Mutating a nanobody against a Novosphingobium DUF1963 protein

The target was a DUF1963 domain-containing protein from Novosphingobium chloroacetimidivorans, possibly just one domain of it. The site consisted mostly of loops, with a few strand residues, and mixed hydrophobic patches with acidic ones.

Target sequence: MAIDWQKLPERGSALPFNGDQVLLAVPNRLASGRTDPDFPYELHLARWDDDEGMWATNETDDETDGILWLAAAAPTFWAEIDLPY

Starting nanobody: QVQLVESGGGSVQAGGSLRLSCAASGSISDFLSMAWFRQAPGKGREGVAVISYRPYYADAVKGRFTISQDNAKNTLYLQMNSLKPEDTAMYYCAALRYYSNPYRRSPFSNFDYWGQGTQVTVSS

Backbone model:
């Protein structure tokens, strides 16, 4: 089964979901701004946090011992996740 | 190559309103994020409002300030209502085109392009 990737909206548009953990595709960008052709994306499980204005990942920031945050517009695609049951 | 130019600053009495504008030389739709910052005399520069998906505001301005954009006019706005003397500062427009590092500790981090600023002075 292929993941059903959805585009995240452009700047100024509301997110199509609220509070749920989703799979995010974050482009691996070279200094030129182009996506790395060999490894075009990193994938993250994250939820949007309205209070912080950023994506809260499931990972820990080694320097702060807190949540590793992704910038709001860093991901370009998202997908729903189905937990194993 | 990208230029940001702020306007709309001025002097106003407490309780008043001002609307700041930021005109861009390139298309603002090319930026991943745009923001307003401010710097009062003797203080560090601080984030005021940023727009990516939904607007995000510093606590000090929530409910009083509104960030918005008009892509057709290629302009970012800051509507400032219920102004207080502590809002007195130089206000800067900022923009981000690319994330080379997608991680952040603040939604106001790591903006690439900056305007020259417009002064806002609020008297009691």
């Amino acid at each position: 089964m292929a993941i059903d990737w959805q585009k995240l909206p452009e700047r100024g548009s509301a997110l199509p979901f609220n509070g749920d953990q989703v799979l995010l595709a974050v482009p691996n960008r070279l200094a030129s701004g182009r996506t790395d052709p060999d490894f075009p994306y990193e994938l993250h499980l994250a939820r949007w946090d309205d209070d912080e204005g950023m994506w809260a990942t499931n990972e820990t920031d080694d320097e702060t011992d807190g949540i590793l945050w992704l910038a709001a517009a860093a991901p370009t695609f998202w997908a729903e996740i189905d937990l194993p049951y | 190559q990208v230029q940001l130019v702020e306007s709309g600053g001025g002097s106003v009495q407490a309780g008043g309103s001002l609307r700041l504008s930021c005109a861009a030389s390139g298309s603002i739709s090319d930026f991943l994020s745009m923001a307003w910052f401010r710097q009062a005399p003797g203080k560090g520069r601080e984030g005021v409002a940023v727009i990516s998906y939904r607007p995000y505001y510093a606590d000090a301005v929530k409910g009083r300030f509104t960030i918005s954009q008009d892509n057709a006019k290629n302009t970012l706005y800051l509507q400032m209502n219920s102004l207080k003397p502590e809002d007195t500062a130089m206000y800067y427009c900022a923009a981000l085109r690319y994330y080379s590092n997608p991680y952040r500790r603040s939604p106001f981090s790591n903006f690439d392009y900056w305007g020259q600023g417009t002064q806002v002075t609020v008297s009691s």

All structures, and all verdicts on whether a mutation helped, hurt or did nothing, came from computation rather than measurement. Numbering runs sequentially along each chain, not by an antibody scheme. Mutations were always in the binder, and each trial was compared with the parent sequence, meaning the best design so far.

The first trial was Phe31Asp+Tyr56Asp. Phe31 in CDR1 hydrogen-bonded through its backbone to the target's Arg11, while Tyr56 in CDR2 lay against target Glu52 and Gly53 and bonded to the Asp51 backbone. Weaker binding was computed, and the pair was dropped. No reliable pose emerged, but Asp56 may have been repelled by that acidic loop.

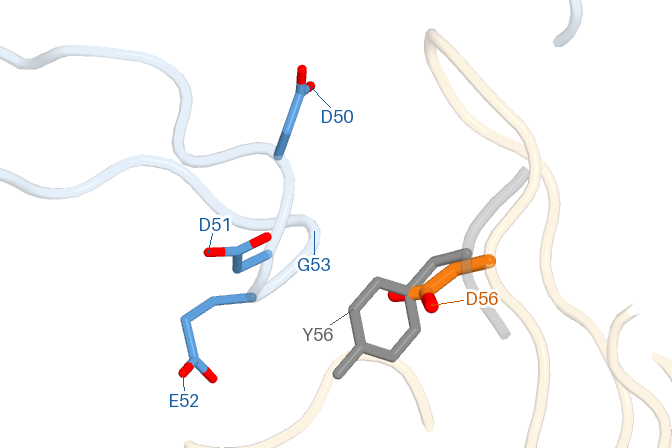
Tyr56Asp beside target Asp50 to Gly53, with the old side chain gray, the new one orange and target residues blue. Each close-up shows one of several predicted models, with close polar atoms joined by dashes; the description keeps to bonds found in a majority of the models.

Next came Leu32Asn+Ile51Glu. Leu32 only grazed the target's Arg11 and Ala73, and Ile51 in CDR2 rested on Arg11 and Gly12. Predicted binding came out about equal, so the parent stayed. Asn32 settled against Ala73, and Glu51 kept the old contacts without forming a salt bridge to Arg11.

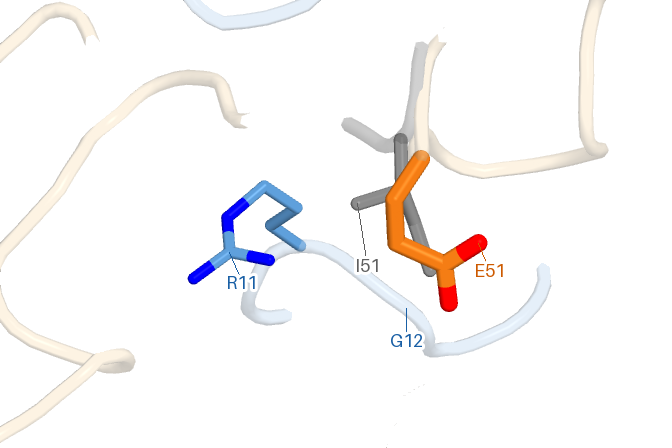
Ile51Glu with target Arg11 and Gly12.

Phe31Glu replaced the residue whose backbone held the target's Arg11. The modelled complex seemed just as tightly bound, and the mutation was not kept. Glu31 formed a salt bridge with target Arg29, while the binder's Leu32 took over the Arg11 bond, so the rearrangement apparently broke even.

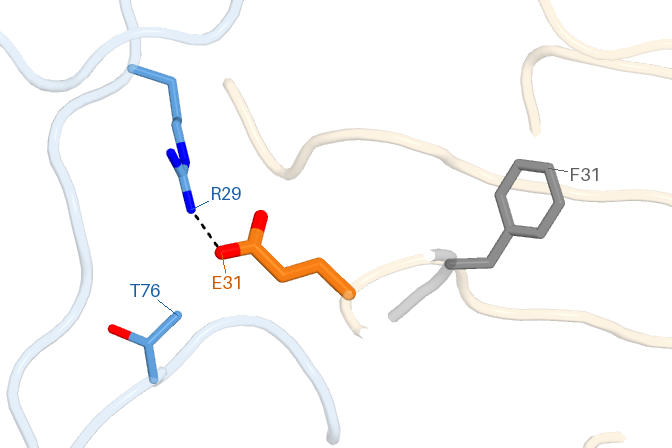
Phe31Glu with target Arg29 and Thr76, the old binder laid onto the new pose.

Arg104Gln changed a CDR3 residue that paired backbones with the target's Trp69 and leaned on Ala71. The bottom line was improved predicted binding, and Gln104 joined the parent sequence. Its contacts were the same and did not explain the gain, though a neutral side chain may have suited these nonpolar surroundings better.

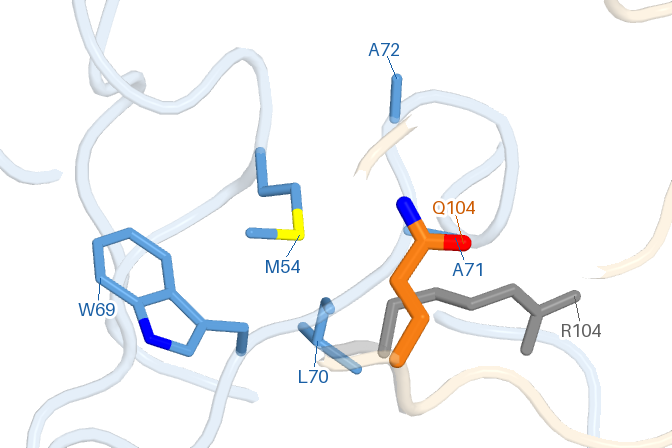
Arg104Gln with target Met54 and Trp69 to Ala72.

Phe31Tyr+Ser106Leu again altered the Arg11 partner, along with a CDR3 serine that just brushed the target's Met54. The pair shifted predicted binding very unfavorably and was discarded. With no trustworthy pose, neither mutation could be singled out.

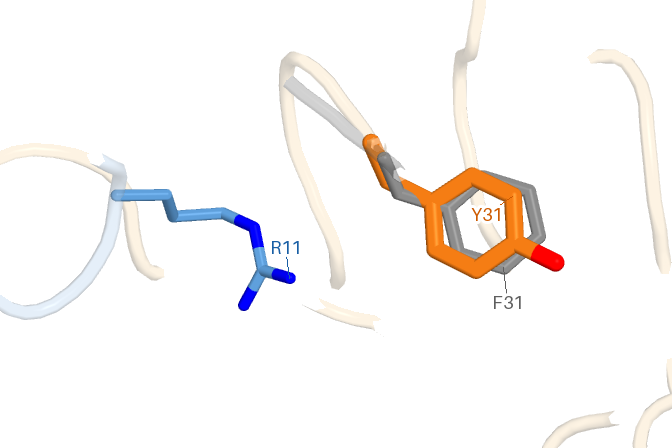
Phe31Tyr with target Arg11.

In Ser29Thr+Tyr99Lys, Ser29 in CDR1 hardly met the target's Arg11, whereas Tyr99 in CDR3 covered Ala73 and Ala74 and bonded to the Ala73 backbone. The result was predicted to bind as tightly as the parent, which was retained. Thr29 stayed marginal, Lys99 lay against Ala71, and the binder's Tyr103 lost its hydrogen bonds to target Glu42 and His44. Neither those bonds nor the ring at 99 looked essential.

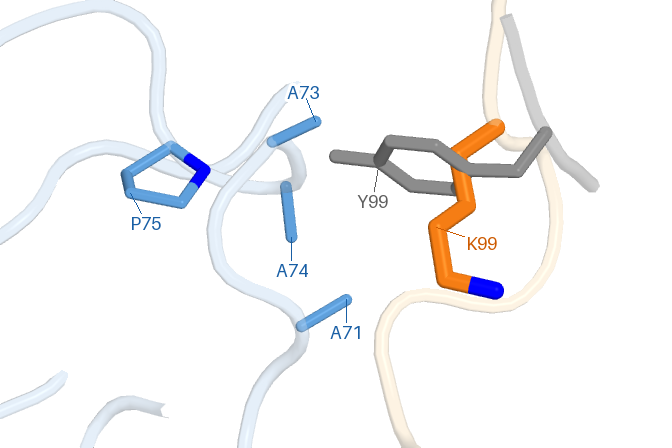
Tyr99Lys with target Ala71, Ala73, Ala74 and Pro75.

Pro102Ile+Gln104Val followed in CDR3. Pro102 touched the target's Val26 and paired backbones with Ala71, while Gln104 paired with Trp69 and touched Ala71. Tighter binding was computed, and both were carried forward. The backbone bonds survived, Ile102 also reached Leu70 and Ala74, and Val104 reached Met54. These branched, strand-friendly side chains probably filled the hydrophobic surface better, even though the binder's Tyr103 again lost its hydrogen bonds.

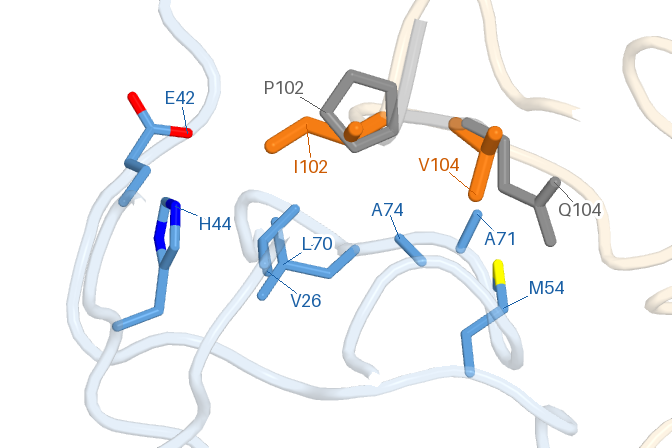
Pro102Ile+Gln104Val with target Val26, Met54, Leu70, Ala71 and Ala74 among the residues drawn.

The next trial was Arg54Gln+Ser109Asp. Arg54 in CDR2 touched the target's Ala14 and formed a salt bridge with Asp50, while Ser109 in CDR3 had no lasting contact. Predicted binding came out stronger, and the pair was adopted. Gln54 kept Ala14 and hydrogen-bonded to both Asp50 and the Leu15 backbone, plausibly a good trade for an exposed ion pair. Asp109 stayed off the target, though an indirect contribution could not be excluded.

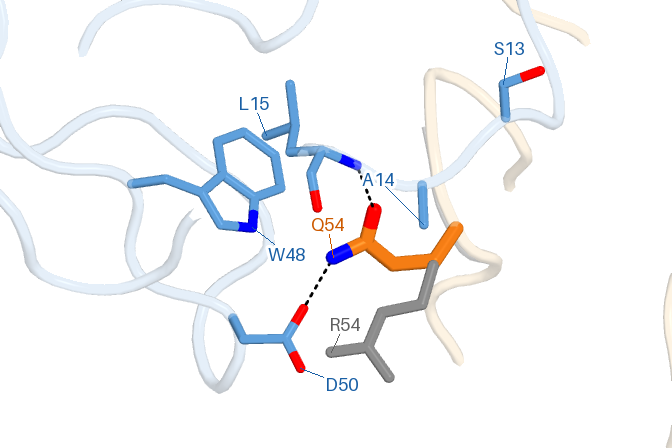
Arg54Gln with target Ser13, Ala14, Leu15, Trp48 and Asp50.

Tyr56His+Tyr99Leu replaced one tyrosine lying on the target's Glu52 and Gly53, and another that covered Ala71, Ala73 and Ala74 and bonded to the Ala73 backbone. The modelled complex seemed more tightly bound, so both entered the parent. His56 kept the same neighbors, and Leu99 kept Ala71 and Ala74. Elsewhere, binder Tyr53 regained target Trp55 and binder Pro107 reached Gly53. Smaller side chains may have let the loops seat more closely.

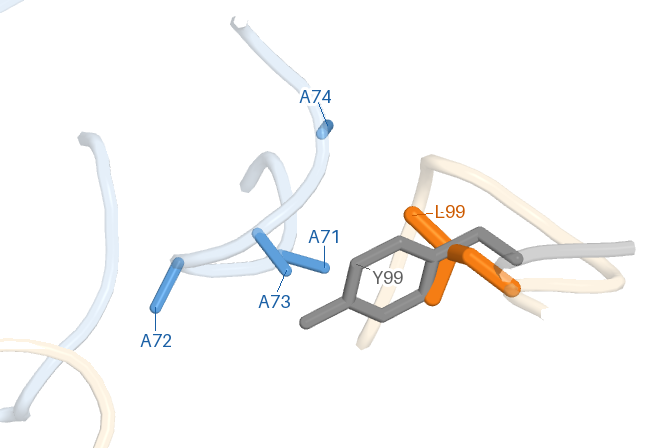
Tyr99Leu with target Ala71 to Ala74.

Ser33Tyr+Met34Glu returned to CDR1, where Ser33 skimmed the target's Arg11 and Ala73, and Met34 rested against Arg11. The verdict was poorer predicted binding, and the parent stood. Tyr33 contacted Ala72 and Ala73 and bonded to their backbones, but Glu34 scarcely reached Arg11. The binder's Asn71 lost its bond to Arg11, and its Gln54 lost Ala14 and Leu15. Loosening that target loop probably outweighed the new contacts.

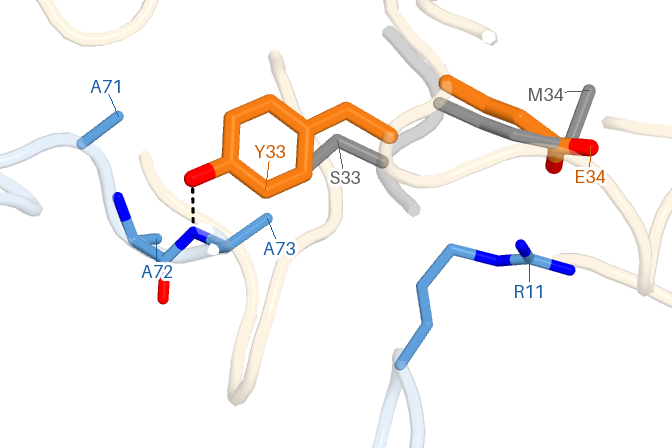
Ser33Tyr+Met34Glu with target Arg11 and Ala71 to Ala73.

Phe31Asp was then tried alone, at the position bonded to the target's Arg11. It left predicted binding where it was and was not kept. Asp31 made little contact, but the backbones of binder Ser29 and Asp30 picked up Arg11, so CDR1 seemed able to regroup. This pointed to Asp56 as the likelier problem in the first trial, although the parent had since changed.

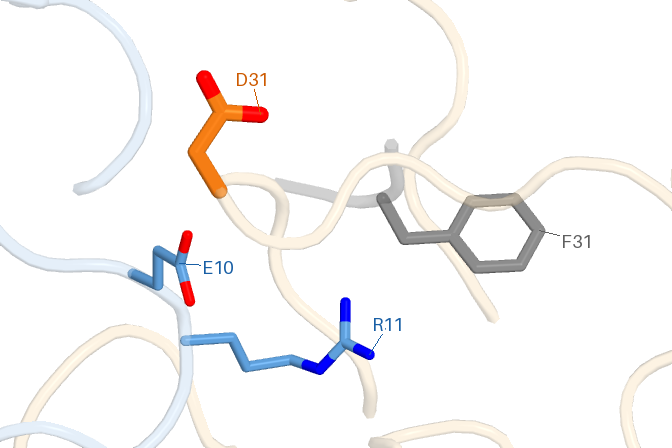
Phe31Asp with target Glu10 and Arg11, the old binder laid onto the new pose.

In Ser52Met+Ser106Val, Ser52 in CDR2 paired backbones with the target's Gly12, and Ser106 lightly touched Met54. The resulting design was a looser binder by prediction and was set aside. Met52 kept its bond and added Ala72 and Ala73, while Val106 gained nothing. However, binder Tyr53 lost its Gly12 bond and Pro107 lost target Gly53, suggesting that the added bulk displaced neighbors.

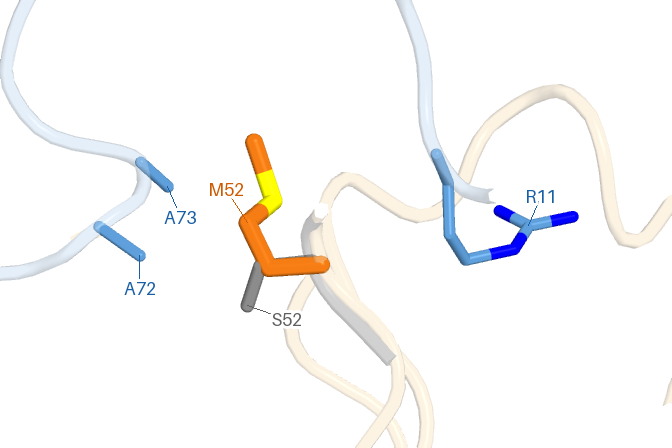
Ser52Met with target Arg11, Ala72 and Ala73.

Tyr53His+Arg105Ser changed two well-connected residues. Tyr53 nestled among the target's Leu8, Pro9, Leu15, Trp48, Trp55 and Ala72, bonding to the Gly12 and Ala72 backbones. Arg105 in CDR3 touched Thr64 and formed salt bridges with Asp61 and Glu63. Weaker binding was computed, and the pair was rejected. His53 still made backbone bonds but kept only Leu15 as a packing partner, and Ser105 lost the acidic patch. Either loss could have been responsible.

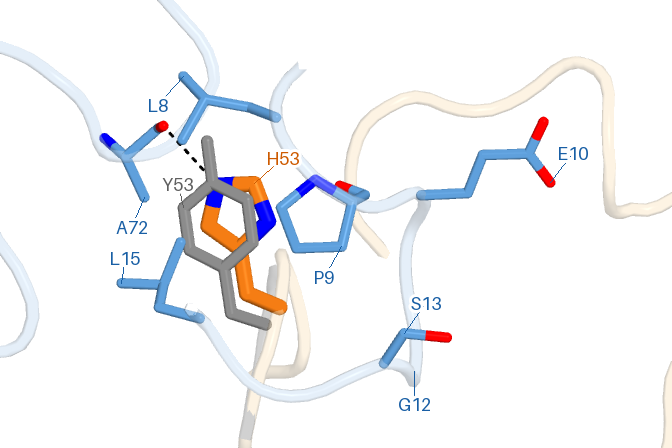
Tyr53His with the target's Leu8, Pro9, Gly12, Leu15, Ala72 and nearby residues.

Ser52Gly+Tyr53Leu altered the same pocket-filling tyrosine and its neighbor, both bonded to the target's Gly12. Predicted binding came out weaker, leaving the parent unchanged. Leu53 retained Leu8, Leu15, both tryptophans and the Gly12 bond, but lost Pro9 and Ala72. Gly52 lost its own Gly12 bond. Leucine probably could not replace both the ring and the hydroxyl, and glycine may have slackened the loop.

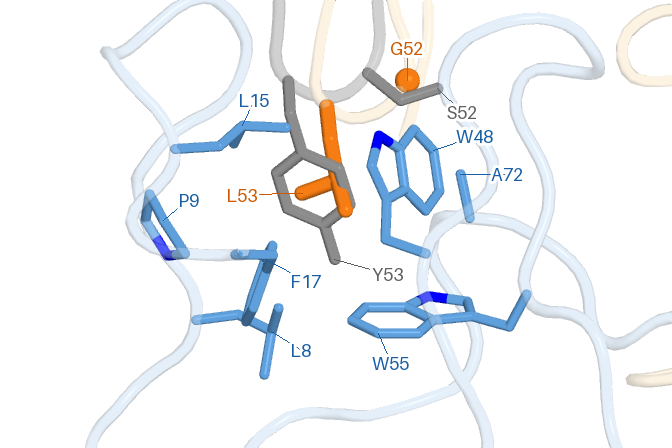
Ser52Gly+Tyr53Leu with the target's Leu8, Pro9, Leu15, Phe17, Trp48, Trp55 and Ala72.

Ile102Pro+Val104Tyr revisited CDR3, where Ile102 touched the target's Val26, Leu70 and Ala74, and Val104 touched Met54, Trp69 and Ala71. The modelled complex seemed more loosely bound, and neither mutation was kept. The backbone pairing persisted, but packing shrank to Val26 for Pro102 and Ala71 for Tyr104. Binder Tyr103 recovered its bond to target Glu42, which apparently did not make up for the lost hydrophobic contact.

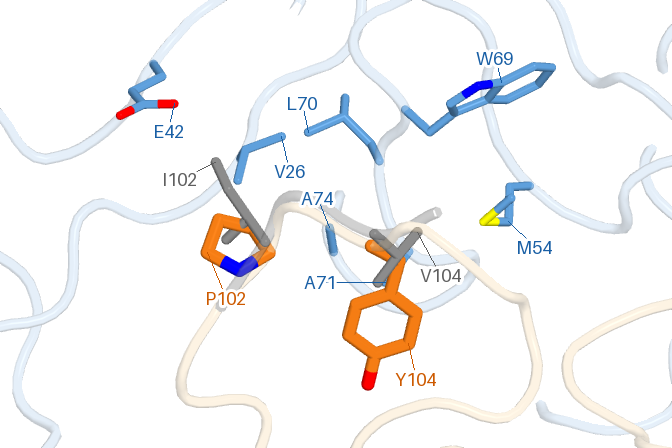
Ile102Pro+Val104Tyr with target Val26, Glu42, Met54, Trp69 to Ala71, and Ala74.

His56Phe swapped the ring lying on the target's Glu52 and Gly53. Predicted binding was unaffected, and His56 stayed. Phe56 made the same contacts, suggesting that a flat ring mattered more here than its polarity.

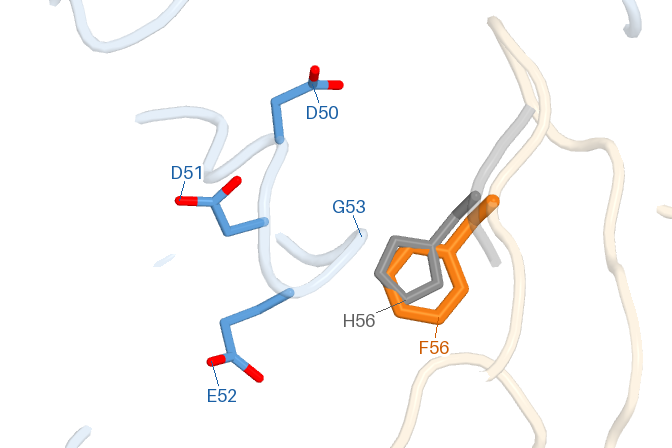
His56Phe with target Asp50 to Gly53.

The best design overall was the one from the Tyr56His+Tyr99Leu trial, carrying Arg54Gln+Tyr56His+Tyr99Leu+Pro102Ile+Arg104Val+Ser109Asp. It was predicted to bind far better than the start, with a confidently modelled interface.

Final nanobody: QVQLVESGGGSVQAGGSLRLSCAASGSISDFLSMAWFRQAPGKGREGVAVISYQPHYADAVKGRFTISQDNAKNTLYLQMNSLKPEDTAMYYCAALRYLSNIYVRSPFDNFDYWGQGTQVTVSS

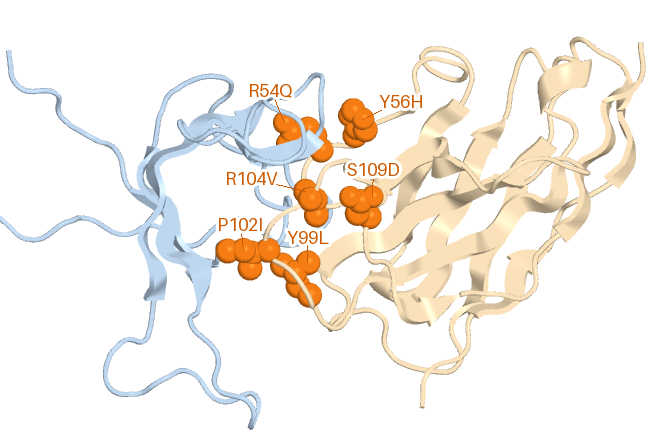
The final complex, with the target pale blue, the binder pale orange and side chains that differ from the start as orange spheres.

For this target, the predictions favored an interface carried by CDR2 and CDR3. In CDR2, that meant serine at 52, tyrosine at 53 filling the target's Leu15, Trp48 and Trp55 pocket, glutamine at 54 bridging Leu15 and Asp50, and a ring at 56. In CDR3, it meant aliphatic side chains at 99, 102 and 104, backbone pairing with target Trp69 and Ala71, Tyr103 against His44, Leu68 and Leu70, and Arg105 facing Asp61 and Glu63. CDR1 and the framework held the target's Arg11, with position 31 tolerating acids. The things to avoid were an acid at 56, smaller residues at 53, larger ones at 52 or 106, and new contacts that cost the grip on the target's Arg11 to Leu15 loop. Most of these preferences came from paired mutations, so they remained inferences for any single position.